# Designing a nanobody against a Streptomyces cupin

The binder covered a mixed surface on a cupin domain-containing protein from Streptomyces: a strand near the start of the chain, with backbone available for hydrogen bonding, and a stretch near the end, where hydrophobic and charged side chains mingled.

Target sequence: MRVNTPGEADVFTTATGAMTSLATPSRGTSEVSAWTVHMPAHSRGPLHSVDREQVWLPLSGTLTIEVDGEDRSVAPGQAAILPAGEPRQIRTGEEAAEVVVCMANHCLATVTATGEVRQVPWTE

Starting nanobody: QLQLVESGGGLVQAGGSLRLSCTASGRTLAMGWFRQGPGKEREFVARISGWGEGTYYADSVKGRFTISRDNAKNTLYLQMNSLKSEDTAVYYCAAFRNELSINPRDAQSWGKGTRVTVSS

Folding the sequences together gives this model.
């Protein structure tokens, strides 16, 4: 069994938050990936999809997840199941959020507005 | 770990053009170009996002330089037009895990540099 402790090299920062790689293929997983997401208050992520199912589990703060123009709140103690290929936008309100995300190894993301397919470095 | 290799530098007359390339050995988030002129500190030139937030340029190069990348080839480009003598520098490719940073201290990895000389 293996215990990973993240350092500076494991943190990826975008305009909407910071992702910390914990368990990914390059860090020793063979089937399942997990990382954390920090989103500041009043943040709006991109409208996008991922070719893997993802589970989003807030540890603190409440997320709003928009799918098909409808918003759903996801609070600590709840989990969002985001199907592969389904476009979503994730937002925060008055509080920052800390979230655990899990999925199967290896994914590609698609930016909905442009159709551009992207690698997701914090999952690799 | 992550290796960056620049190419495309050379001697060019003022008003001319050059295209720089940088090939990365693996994936990263943001990439950018910095330059260091004689007797000067390394300064930011241009940055392109890895995740999709576009491009950012130093004021001194806006409208003259264009940064782009080909993700299939892990290659970053800098198209430099309307070159001036003050553009003479060693140009360095950099990779970042923070898409918002233009601070050299935050670079994950650096290339060895490629020299650009603009003659008058």
């Amino acid at each position: 069994m293996r215990v990973n402790t993240p350092g500076e090299a494991d943190v990826f920062t975008t305009a909407t938050g910071a992702m910390t790689s914990l368990a990914t293929p390059s860090r020793g997983t063979s089937e399942v990936s997990a990382w954390t997401v920090h989103m500041p208050a009043h943040s709006r992520g991109p409208l996008h999809s991922v070719d893997r199912e993802q589970v989003w589990l807030p540890l603190s703060g409440t997320l709003t997840i928009e799918v098909d123009g409808e918003d759903r709140s996801v609070a600590p103690g709840q989990a969002a199941i985001l199907p592969a290929g389904e476009p979503r936008q994730i937002r925060t309100g008055e509080e920052a959020a800390e979230v655990v995300v899990c999925m199967a190894n290896h994914c590609l993301a698609t930016v909905t507005a442009t159709g551009e397919v992207r690698q997701v470095p914090w999952t690799e | 770990q992550l290796q960056l290799v620049e190419s495309g530098g050379g001697l060019v007359q003022a008003g001319g053009s050059l295209r720089l390339s940088c090939t990365a050995s693996g994936r990263t988030l943001a990439m950018g170009w910095f330059r260091q002129g004689p007797g000067k500190e390394r300064e930011f030139v241009a940055r392109i996002s890895g995740w999709g937030e576009g491009t950012y340029y130093a004021d001194s190069v806006k409208g003259r330089f264009t940064i782009s990348r080909d993700n299939a080839k892990n290659t970053l480009y800098l198209q430099m037009n309307s070159l001036k003598s003050e553009d003479t520098a060693v140009y360095y490719c950099a990779a970042f895990r923070n898409e918002l940073s233009i601070n050299p201290r935050d670079a994950q990895s650096w290339g060895k540099g490629t020299r650009v000389t603009v003659s008058s």

Residues are numbered sequentially along each chain, not by an antibody scheme. All structures and outcomes here came from computation, and none was measured in an experiment.

At the start, binder Trp51 lay against target Thr14, Ala109, Arg118, Val120 and Trp122. Binder Arg97 and Glu99 paired their backbones with that of target Thr13. Binder Leu29 covered target Phe12 and Pro121, while binder Arg27 rested on target Gln119 and Glu124. Each round mutated the running best, initially this nanobody, and was judged against it.

## Round 1

Arg27→Leu + Asn98→Tyr made binding far less likely, by the model. Binder Arg27 had met target Gln119 and Glu124, and binder Asn98 had met target Thr13. Leucine may have suited those polar neighbours poorly, or tyrosine may have crowded the strand, but the variant could not be placed reliably.

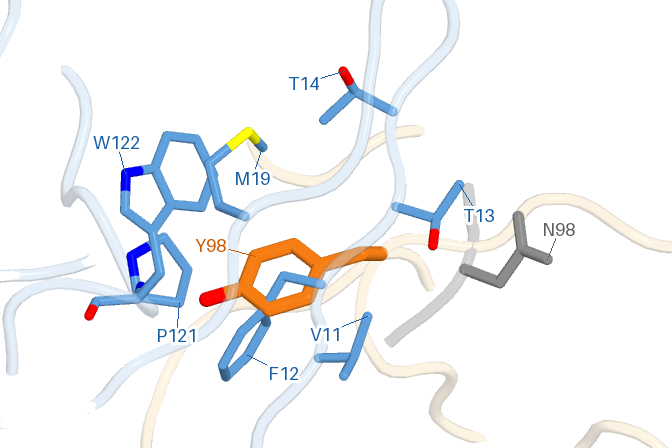
Asn98→Tyr overlaid on the earlier pose, with the old side chain gray, the new one orange, and target residues including Phe12, Thr13 and Thr14 blue. The close-ups each come from a single predicted structure, whose polar contacts are dashed; the discussion ignores those that don't recur across predictions.

## Round 2

The calculation strongly disfavored Thr28→Arg + Trp51→Leu and found no dependable binding position. Binder Thr28 had only grazed target Pro121, whereas binder Trp51 had spanned both target segments. Leucine offers much less surface than an indole ring, a plausible cause, although the added arginine could have contributed.

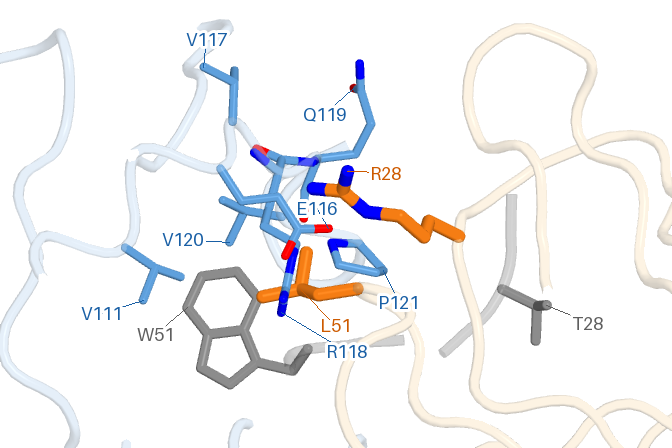
Trp51→Leu + Thr28→Arg overlaid on the earlier pose, near target Arg118, Val120 and Pro121.

## Round 3

With Arg27→Asp + Arg97→Ile + Glu99→Gln, predicted binding was much weaker, and the arrangement of the complex was uncertain. Aspartate put a negative charge where binder Arg27 had met target Glu124, possibly causing repulsion. The other mutations altered both residues that had paired with target Thr13, so no single cause stood out.

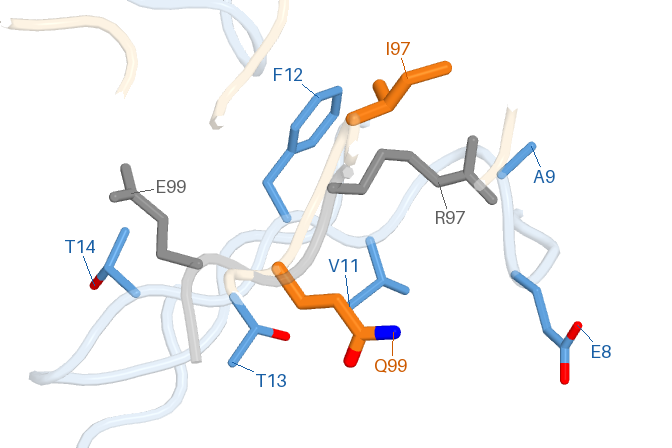
Arg97→Ile + Glu99→Gln overlaid on the earlier pose, beside target Ala9, Phe12, Thr13 and Thr14.

## Round 4

Leu29→His + Gly52→Gln + Glu99→Thr was heavily disfavored by the calculation, leaving no trustworthy structure. Polar histidine may have been a poor substitute for leucine against target Phe12 and Pro121. However, binder Gly52 also gained a side chain near target Arg118, and binder Glu99 had lain along target Thr13 and Thr14.

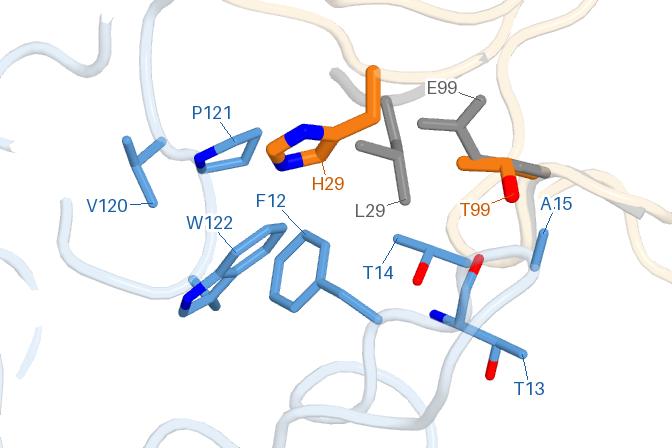
Leu29→His + Glu99→Thr overlaid on the earlier pose, near target Phe12, Thr14 and Pro121.

## Round 5

Leu29→Gly + Arg97→Leu + Asn98→Val left the nanobody far less likely to bind, by the model. Glycine removed the side chain that had covered target Phe12 and Pro121, while the other mutations changed residues along the target strand. Lost hydrophobic packing was a reasonable suspect, though the new contacts could not be established.

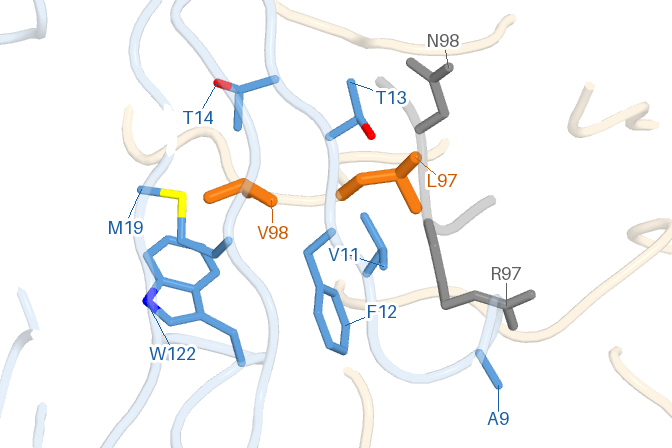
Arg97→Leu + Asn98→Val beside target Ala9, Phe12 and Thr13.

## Round 6

After Gly50→Ala + Trp51→Tyr + Arg97→Tyr, predicted binding fell sharply and no convincing complex emerged. Although aromatic, tyrosine may not have filled the space that binder Trp51 had occupied. Added bulk near target Arg118, or a rigid ring against target Ala9 and Phe12, could also have interfered. The starting nanobody remained the running best.

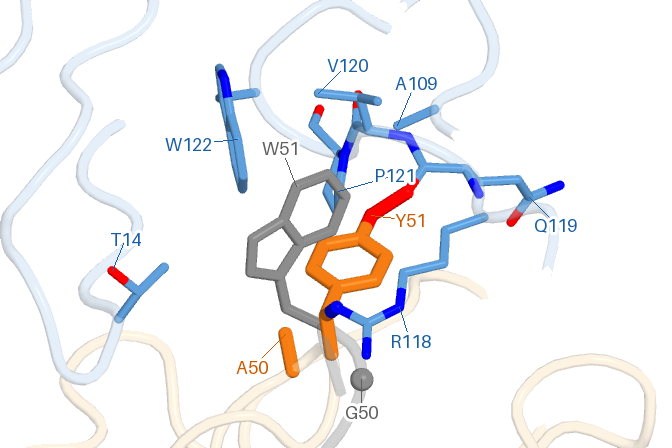
Trp51→Tyr + Gly50→Ala among target Thr14, Ala109, Arg118, Val120 and Trp122.

## Round 7

Asn103→Arg was favored by the calculation and became the running best. Neither side chain made steady contact with the target, so direct contacts did not explain the gain. Elsewhere, binder Arg27 left target Gln119 and gained a salt bridge to target Asp10, packing against target Phe12 and a hydrogen bond to target Ser21. The benefit may thus have been indirect, making fuller use of arginine's charge and flat, hydrogen-donating tip.

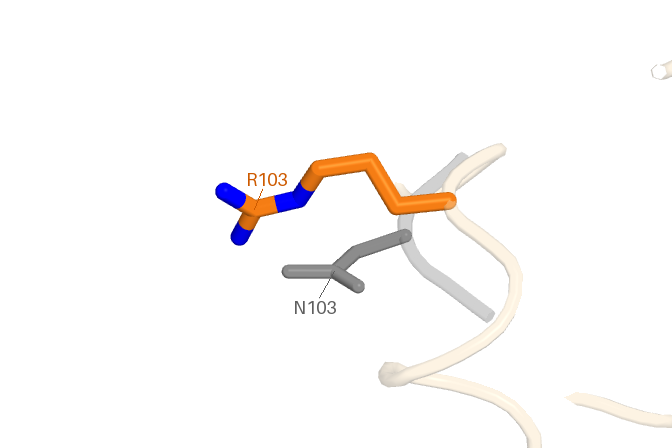
Asn103→Arg, with no target residue close enough to be drawn.

## Round 8

Arg97→Leu + Leu100→Glu + Arg105→Glu strengthened predicted binding, and all three were carried forward. Binder Leu97 gave up a hydrogen bond to the backbone of target Glu8 but kept the backbone pairing and the packing against target Ala9 and Phe12, nonpolar partners that suit leucine. Binder Glu100 only brushed target Ala15, where leucine had packed, and position 105 still had no steady contact. Binder Arg27 also lost contact with target Pro121. These changes offered no clear reason for the gain.

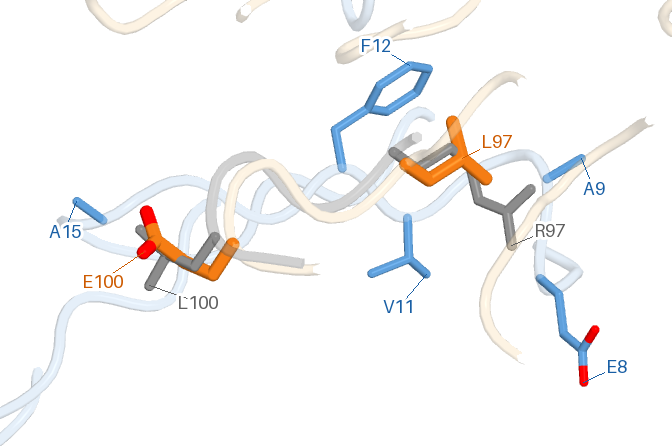
Arg97→Leu + Leu100→Glu near target Glu8, Ala9, Phe12 and Ala15.

## Round 9

Gly52→Asn alone made binding far less likely, by the model. The glycine had made only glancing contact with target Arg118, yet the variant could not be positioned with confidence. Perhaps the loop relied on glycine's flexibility, or a polar amide was poorly accommodated there.

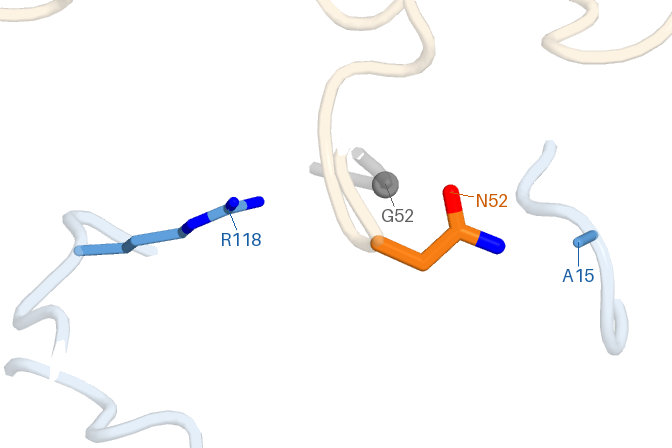
Gly52→Asn near target Ala15 and Arg118.

## Round 10

The calculation strongly disfavored Gly52→Phe + Leu97→Arg + Glu100→Leu. Binder Phe52 settled on target Ala15 and Thr16, binder Leu100 also packed against that alanine, and binder Arg97 hydrogen-bonded to the backbone of target Ala9. Meanwhile, binder Arg27 abandoned target Asp10, Phe12 and Ser21 and returned to target Gln119. Those losses may have outweighed the new contacts.

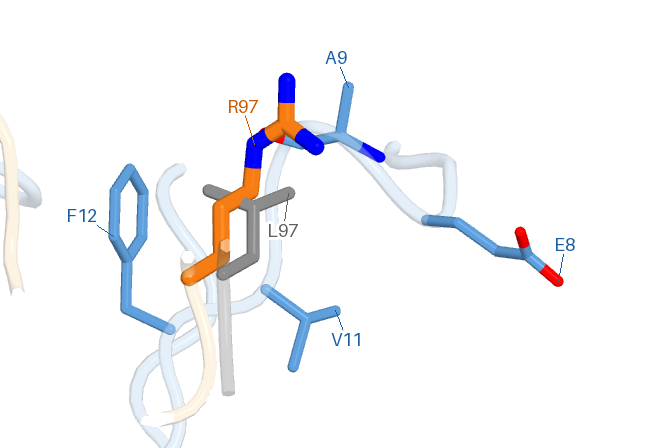
Leu97→Arg beside target Glu8, Ala9, Val11 and Phe12.

## Round 11

On its own, Leu97→Arg weakened predicted binding. Arginine kept leucine's contacts and added hydrogen bonds to the backbones of target Glu8 and Val11, but among other adjustments binder Trp51 lost its packing against target Thr14. Extra hydrogen bonds may not have repaid the cost of taking a charged group out of water. Leucine was preferred in this background and stayed.

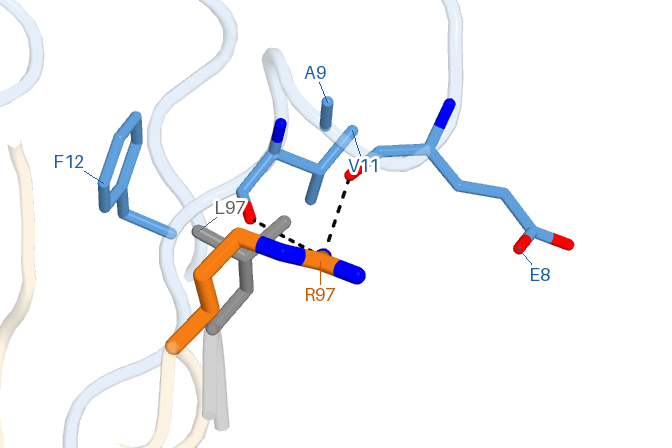
Leu97→Arg with target Glu8, Ala9, Val11 and Phe12.

## Round 12

Gly50→Leu + Gly52→Phe made the nanobody more likely to bind, by the model, and gave a new running best. Where glycine had skimmed target Arg118, binder Phe52 now reached target Pro46, His48 and Val111, whose rings and nonpolar surfaces suit an aromatic partner. Binder Leu50 lightly touched target Arg118 and Gln119, and binder Leu29 and Trp51 gained packing. Phenylalanine had landed elsewhere in round 10, suggesting that its value depended on the accompanying residues.

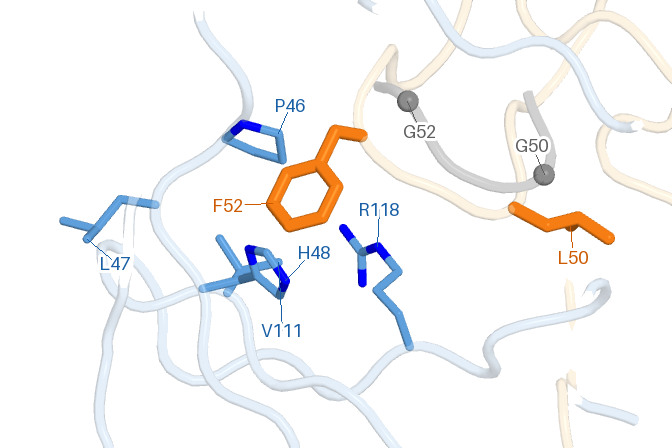
Gly52→Phe + Gly50→Leu near target Pro46, His48, Val111 and Arg118.

## Round 13

Phe52→Ile + Glu105→Arg left predicted binding about the same and was not kept. Isoleucine held on to target Pro46 but lost target His48 and Val111, while binder position 105 again had no steady partner. A smaller hydrophobic residue may have sufficed, unless the charge reversal masked a loss.

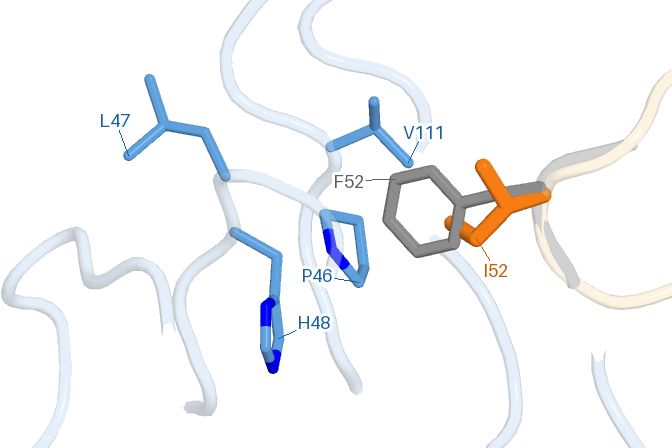
Phe52→Ile beside target Pro46, Leu47, His48 and Val111.

## Round 14

Glu53→Gly + Leu97→Arg + Asp106→Glu was favored by the calculation and became the running best. Binder position 53 lost its packing against target Ala15, binder Arg97 added a hydrogen bond to the backbone of target Ala9, and position 106 made no steady contact before or after. Because arginine alone had been disfavored in round 11, the gain may have come from its companions or from the altered background.

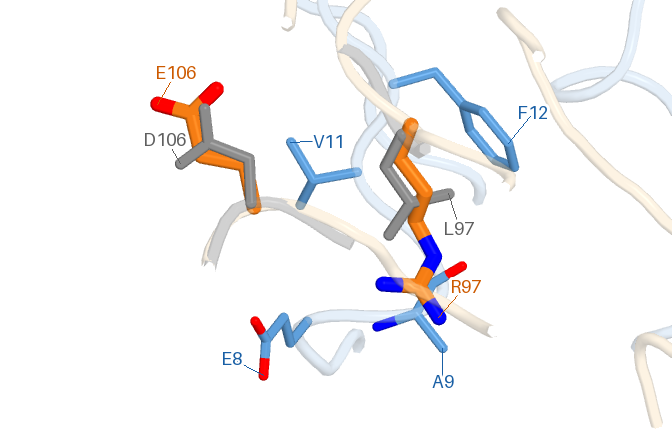
Leu97→Arg + Asp106→Glu, with target Glu8, Ala9, Val11 and Phe12.

## Round 15

With Thr28→Ser + Phe52→Thr + Glu100→Arg, predicted binding was much weaker. Binder Thr52 lost the patch around target Pro46 and merely grazed target Arg118, binder Arg100 loosened the contact with target Ala15, and binder Ser28 stayed peripheral. The nanobody shifted, and its Arg27 lost polar bonds to target Ala9, Asp10 and Ser21. Removing a hydrophobic anchor may have unsettled the wider interface.

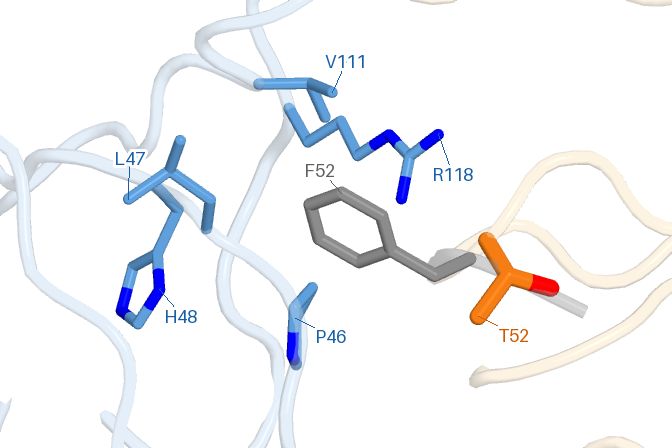
Phe52→Thr with target Pro46, His48, Val111 and Arg118.

## Round 16

The model rated Leu50→Asp + Phe52→Trp far less likely to bind and gave no reliable placement. Tryptophan may have been too large for phenylalanine's site on target Pro46, His48 and Val111. Alternatively, aspartate may have disturbed the loop, despite the positive charge of target Arg118 nearby.

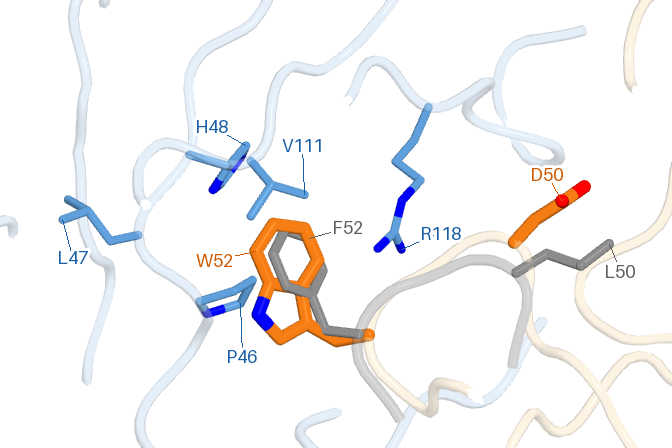
Phe52→Trp + Leu50→Asp with target Pro46, His48, Val111 and Arg118.

## Round 17

Phe52→Thr + Arg97→Asn greatly weakened predicted binding. Binder Thr52 traded the hydrophobic patch for a backbone hydrogen bond with target Arg118. The shorter binder Asn97 kept its hydrogen bonds but no longer packed against target Ala9. Binder Arg27 also lost hydrogen bonds, and binder Trp51 exchanged target Ala109 for Pro121. Polar contacts apparently could not replace the lost packing.

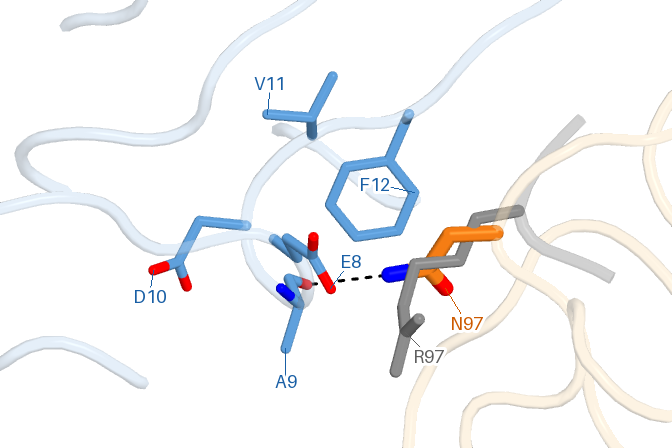
Arg97→Asn beside target Glu8, Ala9, Asp10 and Phe12.

## The final design and what the target wants

The best design overall came from round 14, with predicted binding far stronger than at the start and a confidently modelled interface. It carried Gly50→Leu + Gly52→Phe + Glu53→Gly + Leu100→Glu + Asn103→Arg + Arg105→Glu + Asp106→Glu.

Final nanobody: QLQLVESGGGLVQAGGSLRLSCTASGRTLAMGWFRQGPGKEREFVARISLWFGGTYYADSVKGRFTISRDNAKNTLYLQMNSLKSEDTAVYYCAAFRNEESIRPEEAQSWGKGTRVTVSS

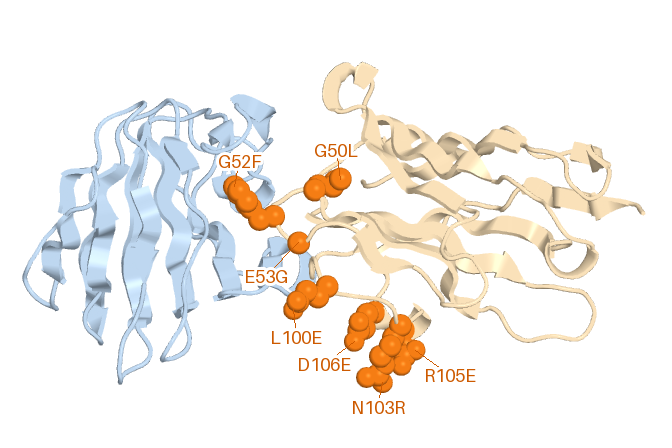
The final complex, with the target pale blue, the binder pale orange, and side chains that differ from the start as orange spheres.

The predictions favored hydrophobic anchors: binder Leu29 on target Phe12 and Pro121, binder Trp51 against target Val120 and Trp122, and binder Phe52, introduced with Leu50, on target Pro46, His48 and Val111. Isoleucine also appeared tolerable at position 52. Around these, they favored binder Arg27 reaching target Asp10 and Ser21, and binder positions 97 and 99 pairing with the backbone of target Thr13, with leucine or arginine at 97 covering target Ala9 and Phe12.

The calculations argued against polar side chains at binder position 52. They also disfavored every variant that replaced binder Arg27, Leu29, Trp51, Asn98 or Glu99, or put tryptophan at 52, although those mutations were tested only in combinations.